Side-chain requirements of a nanobody designed against a Streptomyces metalloprotease

The surface covered by the nanobody, on a matrixin family metalloprotease from Streptomyces, comprised two helical segments, a strand and neighboring loops. It offered a tryptophan and an isoleucine for packing, backbone groups for hydrogen bonding and several positively charged side chains. All structures and binding outcomes described here were computed predictions rather than measurements.

The target sequence was: MTHPRVRPSGLAAATAAVVFLAVPHPAMASSARAAAPCINGETETRHKSAVDDGEIRWTDETTYDESRKWAISSWSYSGRKIKIMADGATTVNDLAFRDVDSGTGDAVAQYVWDDRIGATDIIRFNRKKMTGHSRDFQRAVGAHELGHALGLCHKSDAIASLMWTKVRDDPAITGPQPVDKDNYKKLWG

The starting nanobody was: QVQLVESGGGLVRTGGSLRLSCAASGSDFKNSAFKWYRQAPGLQREWIATIILDVPTDYASSVEGRFTGSRENEETVYLYLNNLEPEDTAVYYCEVFLFKTGEDYWGQGTQVTVSS

Folding the sequences together gives this model.
Amino acid sequence: MTHPRVRPSGLAAATAAVVFLAVPHPAMASSARAAAPCINGETETRHKSAVDDGEIRWTDETTYDESRKWAISSWSYSGRKIKIMADGATTVNDLAFRDVDSGTGDAVAQYVWDDRIGATDIIRFNRKKMTGHSRDFQRAVGAHELGHALGLCHKSDAIASLMWTKVRDDPAITGPQPVDKDNYKKLWG
Amino acid sequence: QVQLVESGGGLVRTGGSLRLSCAASGSDFKNSAFKWYRQAPGLQREWIATIILDVPTDYASSVEGRFTGSRENEETVYLYLNNLEPEDTAVYYCEVFLFKTGEDYWGQGTQVTVSS
């Protein structure tokens, strides 16, 4: 059982010691909150992720340094399980950040999972579609695609989530939200 | 090894200002993200700001417009706390994340207390 033991600062447990009452509802139970549901029939799953043995080892093949750095930093929050780090000379590359000029349909960027043994997954940024957008847009795009690389699915836009199907111009959300972290925790621990 | 030392906390009246600093040592911090957090008693740790070289600093909405983060150099960051309110009372922590290794390191924190 988990969750919040937000103590009401206006009530309860502390005062006067203990002249309160009745049962507080329990602190206990480290039970996780239910994950936010996927849309479009999607599922969240480890095997379509770029995660290998608790890590994502990435290589930098993109000119969108801000998008890449922001994505990595925002998903490397306190309490994360998956270590996201640069590929070394003797390690296997799990994920490449890459630029393309075409091949993404309407998408500005895409996480491309490759099920071939030993293949590297790719977050690819379409240069032509990235052009002209704000810094917050570019940050949100990179962070969203890294969410897919971590195995997360799209979420309804009725939920405050990084994982909407479309990044809006001047987005208010540029990194994982509490719901995204809850789903991440369900998937990875 | 990597160490971070926060300083600059203290007692201040409502409406006052403080400058917190975080000095890092023991590694190359060129490719790193510094982050500020705070934790009030009995509450979860709250992200405040992320400071990456050559990237505009981002802030939590609860402090935007009142707090300003800056990076002096590769090893030192500041957090300027302005127009402080009692609700800003907390231990403030500095964290650094190293992009190359995927590791993060934390300071021990500095106490900020805002009195009415």

Residues were numbered sequentially along each chain, without an antibody scheme. In the starting model, binder CDR1 met target S73 and S76, CDR2 lay against target E66, K69, W70, R135 and R139, and CDR3 reached from the helix around target I72 to R80, K83 and A86. Each variant was made from, and compared with, the best design so far, termed the incumbent.

The first substitution, K100R, altered a CDR3 residue whose backbone hydrogen-bonded to that of target A86. Computed binding was essentially unchanged, and the starting design remained the incumbent. Arginine kept the same bond, as might be expected of a main-chain contact.

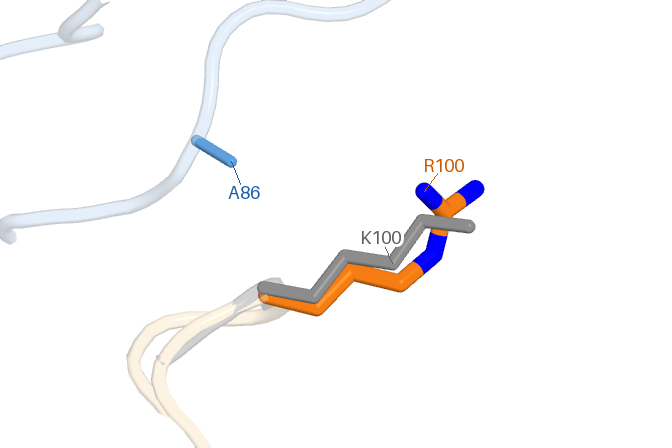
Binder K100R is shown beside target A86, with the old side chain in gray, the new one in orange and the target in blue. Here and below, any dashes link polar atoms that lie close in one sampled model; the text goes by what most predictions agree on, which may be fewer bonds.

K100R was next combined with D58E and T101M. Binder D58 in CDR2 had rested against target W70, while T101 grazed target K83 and M85. The calculation favored this variant, which became the incumbent. Binder E58 retained the packing and gained a salt bridge to target R139, despite approaching the like-charged target D136. Binder P56 lost its backbone bond to that arginine, and M101 remained peripheral. Glutamate's longer reach plausibly helped, although its contribution was not isolated.

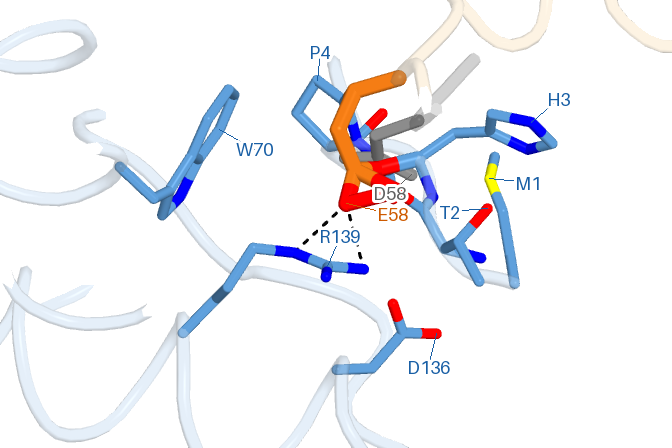
Binder D58E is shown with target residues including W70, D136 and R139.

In CDR1, K35F replaced a lysine that hydrogen-bonded to the backbone of target S73 and S76. Computed binding fell sharply, and no reliable arrangement of the complex emerged. Phenylalanine cannot donate hydrogen bonds to backbone carbonyls, so a polar anchor was probably lost.

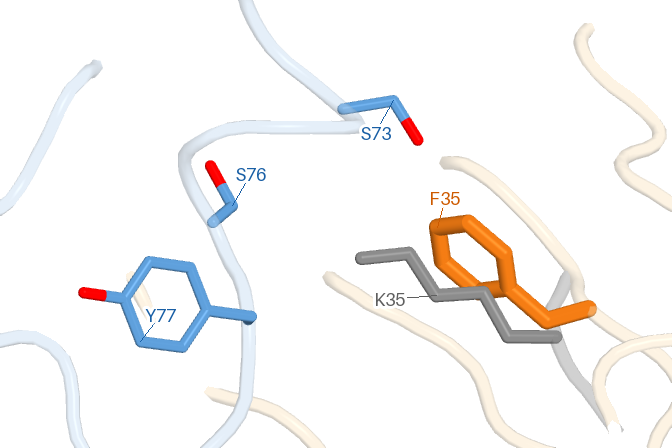
Binder K35F is shown with target S73, S76 and Y77.

D104A removed the CDR3 carboxylate that formed a salt bridge with target R80. It was strongly disfavored by the calculation. The nanobody could no longer be placed with confidence, suggesting that this charge pair helped to locate the loop.

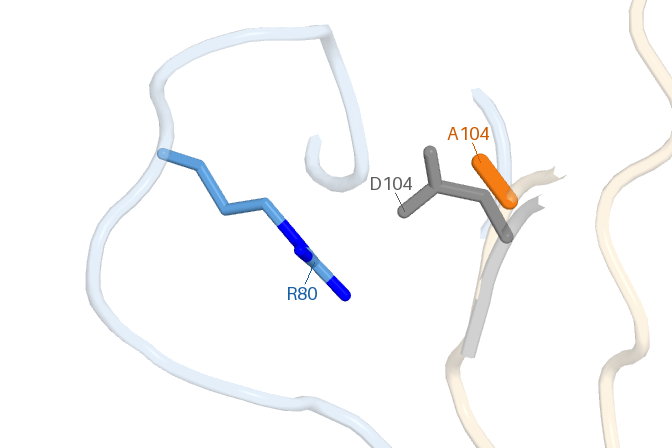
Binder D104A is shown beside target R80.

Binder F97, which lay against target I72 and S76, was changed by F97H. The substitution was predicted to destabilize the complex severely, leaving its geometry uncertain. The smaller, more polar histidine ring was presumably a poor partner for the isoleucine.

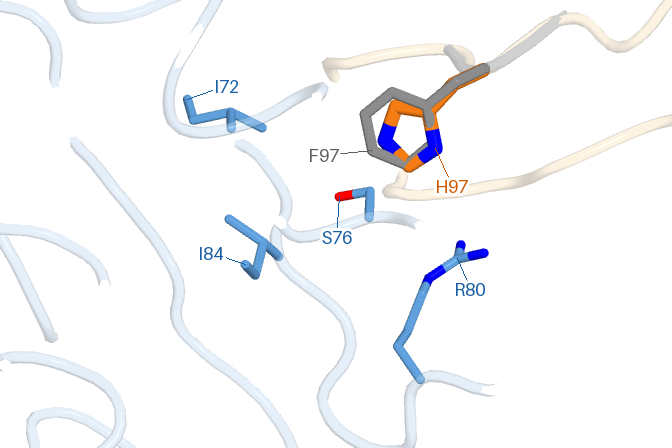
Binder F97H is overlaid on the incumbent's pose near target I72, S76, R80 and I84.

N31D introduced a negative charge at a CDR1 position with no consistent target contact. Computed binding went up, and the substitution was carried forward. Binder D31 only brushed target K69, so direct contacts explained little, though attraction between the opposite charges may have contributed.

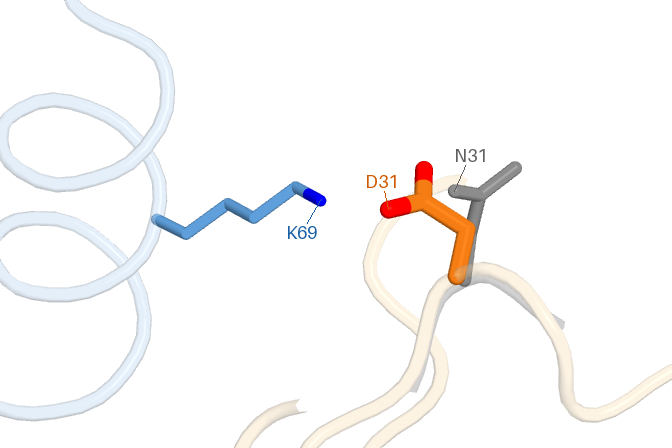
Binder N31D is shown beside target K69.

R100Y placed an aromatic ring where the binder's arginine both touched target A86 and shared a backbone hydrogen bond with it. The calculation heavily disfavored the variant and gave no dependable pose. Since lysine and arginine had been interchangeable, this site seemed to suit a flexible, positive side chain, perhaps because target D87 lay nearby.

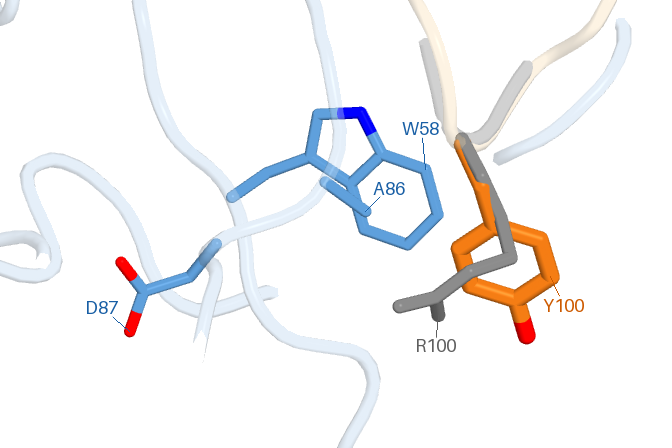
Binder R100Y is shown with target W58, A86 and D87.

In the incumbent, the backbone of binder D54 hydrogen-bonded to target R135. With D54P, computed binding went down. Proline made no persistent contact, and the hydrogen bond from binder E58 to target T174 also disappeared, although binder D31 gained a salt bridge to target K69. The constrained proline backbone may have reshaped CDR2.

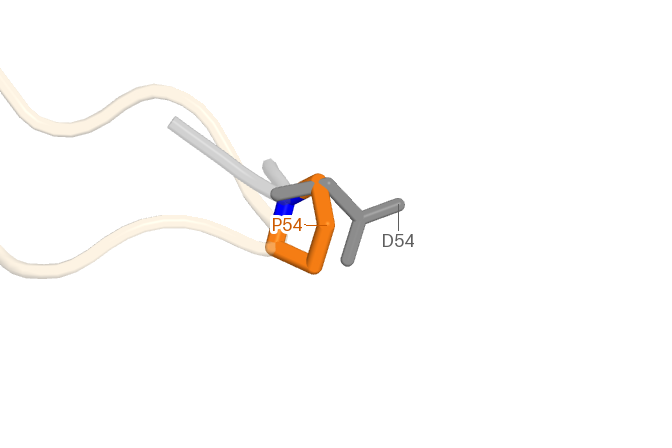
Binder D54P is shown with no target residue close enough to be drawn.

V55F, M101N and G102F were introduced together. Binder V55 had leaned on target E66, while M101 and G102 skimmed the target strand around K83 and M85. A large destabilization was predicted, with no trustworthy placement of the nanobody. Crowding of the strand by a ring in place of glycine was one possible cause, inseparable here from the other changes.

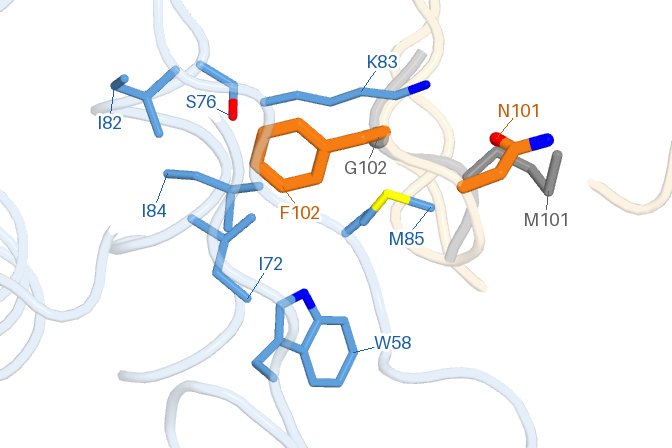
Binder G102F and M101N are overlaid on the incumbent's pose near target residues including K83, I84 and M85.

Another variant joined V55F, beside target E66, with the reversions E58D and R100K. Binder E58 had engaged target W70, R139 and T174, and R100 had met target A86. This combination was disfavored by the calculation. Binder F55 spread across target D65, E66 and K69, and K100 preserved the strand contacts, but D58 held only the salt bridge to target R139. As the lysine–arginine exchange had been neutral, the shorter acid or the bulkier residue 55 was the likelier cause.

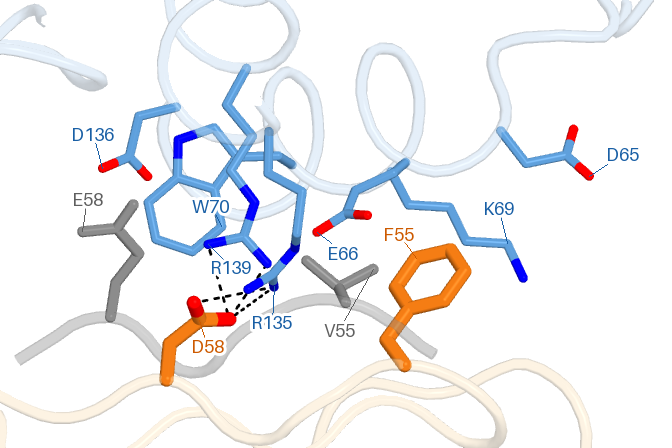
Binder E58D and V55F are shown with target residues including E66, K69, W70 and R139.

D54Y, R100M and G102R altered binder residues that had, respectively, bonded through the backbone to target R135, done likewise to A86, and lightly touched the strand. Computed binding dropped steeply, and the model settled on no convincing interface. Lost charge at position 100 or added bulk at 102 would have fitted earlier results, but the tyrosine could also have mattered.

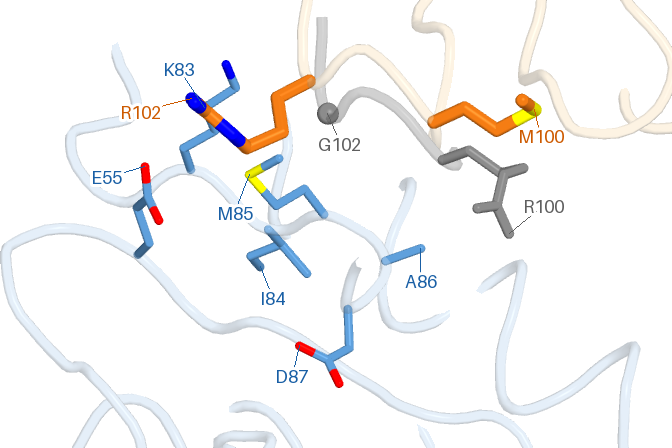
Binder G102R and R100M are overlaid on the incumbent's pose near target E55 and K83 through D87.

V55H, Y59E and G102A changed the binder's valine beside target E66, a tyrosine without lasting target contact, and the glycine facing the strand. The variant was strongly disfavored. Nevertheless, binder H55 hydrogen-bonded to target E66, and A102 touched target M85 and made a backbone bond to R80. Meanwhile, binder E103 lost its salt bridge to target K83, and D54 its bond to target R135. These losses may have outweighed the new contacts.

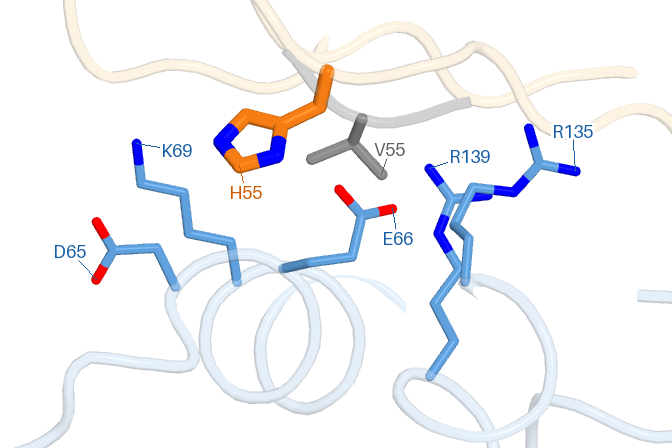
Binder V55H is shown with target D65, E66, K69, R135 and R139.

V55I, P56L and M101V exchanged nonpolar residues. Binder V55 had contacted target E66, P56 had rested on target E66, R135 and R139, and M101 had grazed the strand. Computed binding held about level, and the incumbent was retained. Binder I55 still met target E66, while L56 lay against target E66 and W70. Gains elsewhere, including binder W47 against target W70, apparently offset losses such as that of binder I52 against the same ring.

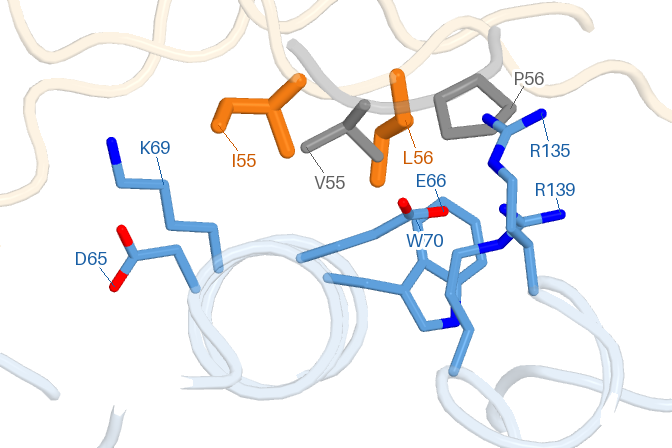
Binder P56L and V55I are shown with target residues including E66, W70, R135 and R139.

G102L alone replaced the binder glycine that lightly contacted target R80 and K83 through M85. It was predicted to destabilize the complex greatly, and no credible pose remained. Every variant with a side chain here had fared poorly, and this isolated change suggested that CDR3 needed glycine's small size or backbone freedom.

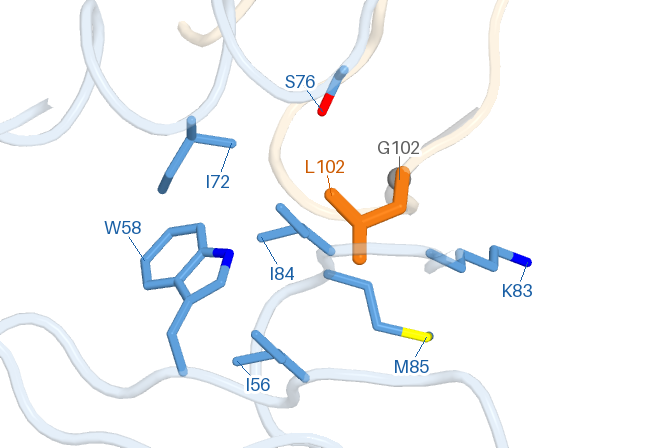
Binder G102L is overlaid on the incumbent's pose near target residues including W58, K83, I84 and M85.

V55L, R100P and D104R replaced the binder's partners for target E66, A86 and R80, respectively. Computed binding went far down, with the interface left unresolved. Proline, lacking an amide hydrogen, could have disrupted backbone pairing, while arginine at 104 would have faced a like charge. Neither effect was tested separately.

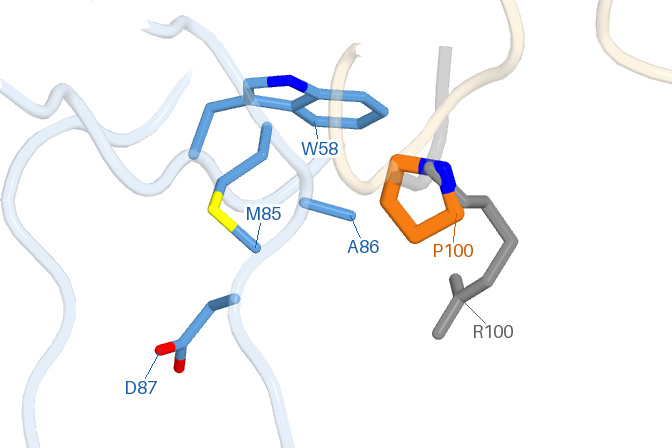
Binder R100P is overlaid on the incumbent's pose near target W58, M85, A86 and D87.

A33P altered a CDR1 alanine in marginal contact with target S73. The calculation strongly disfavored it and could not position the nanobody reliably. So slight a contact hardly explained the result; proline may instead have distorted the backbone leading to binder K35.

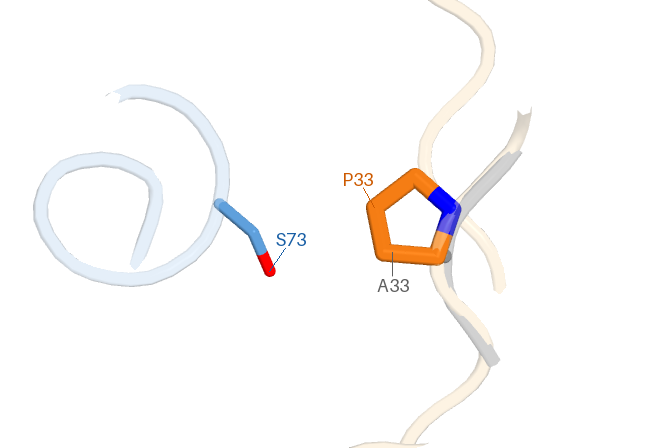
Binder A33P is overlaid on the incumbent's pose beside target S73.

The best design overall therefore carried N31D, D58E, K100R and T101M. Its computed binding was far better than that of the starting nanobody, although its interface was predicted with only moderate confidence.

Its sequence was: QVQLVESGGGLVRTGGSLRLSCAASGSDFKDSAFKWYRQAPGLQREWIATIILDVPTEYASSVEGRFTGSRENEETVYLYLNNLEPEDTAVYYCEVFLFRMGEDYWGQGTQVTVSS

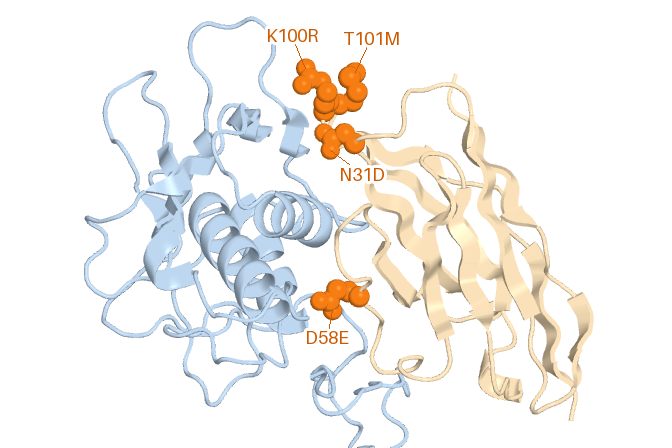
The final complex is shown with the target in pale blue, the binder in pale orange and side chains that differ from the start as orange spheres.

Taken together, the predictions favored acidic binder residues facing the target's positive charges: E58 at R139, E103 at K83, D104 at R80 and, more tentatively, D31 near K69. They favored binder K35 as a hydrogen-bond donor to the target backbone and F97 as a nonpolar ring against target I72. Binder T50, I52 and F99 supplied further helix packing but were never varied. Along the target strand, the preference was for lysine or arginine at binder position 100 and glycine at 102, while positions 55, 56 and 101 tolerated a joint aliphatic exchange. The predictions argued against proline at binder positions 33 and 54, tyrosine at 100, bulk at 102, a more polar ring at 97, and removal of the polar anchors at 35 and 104.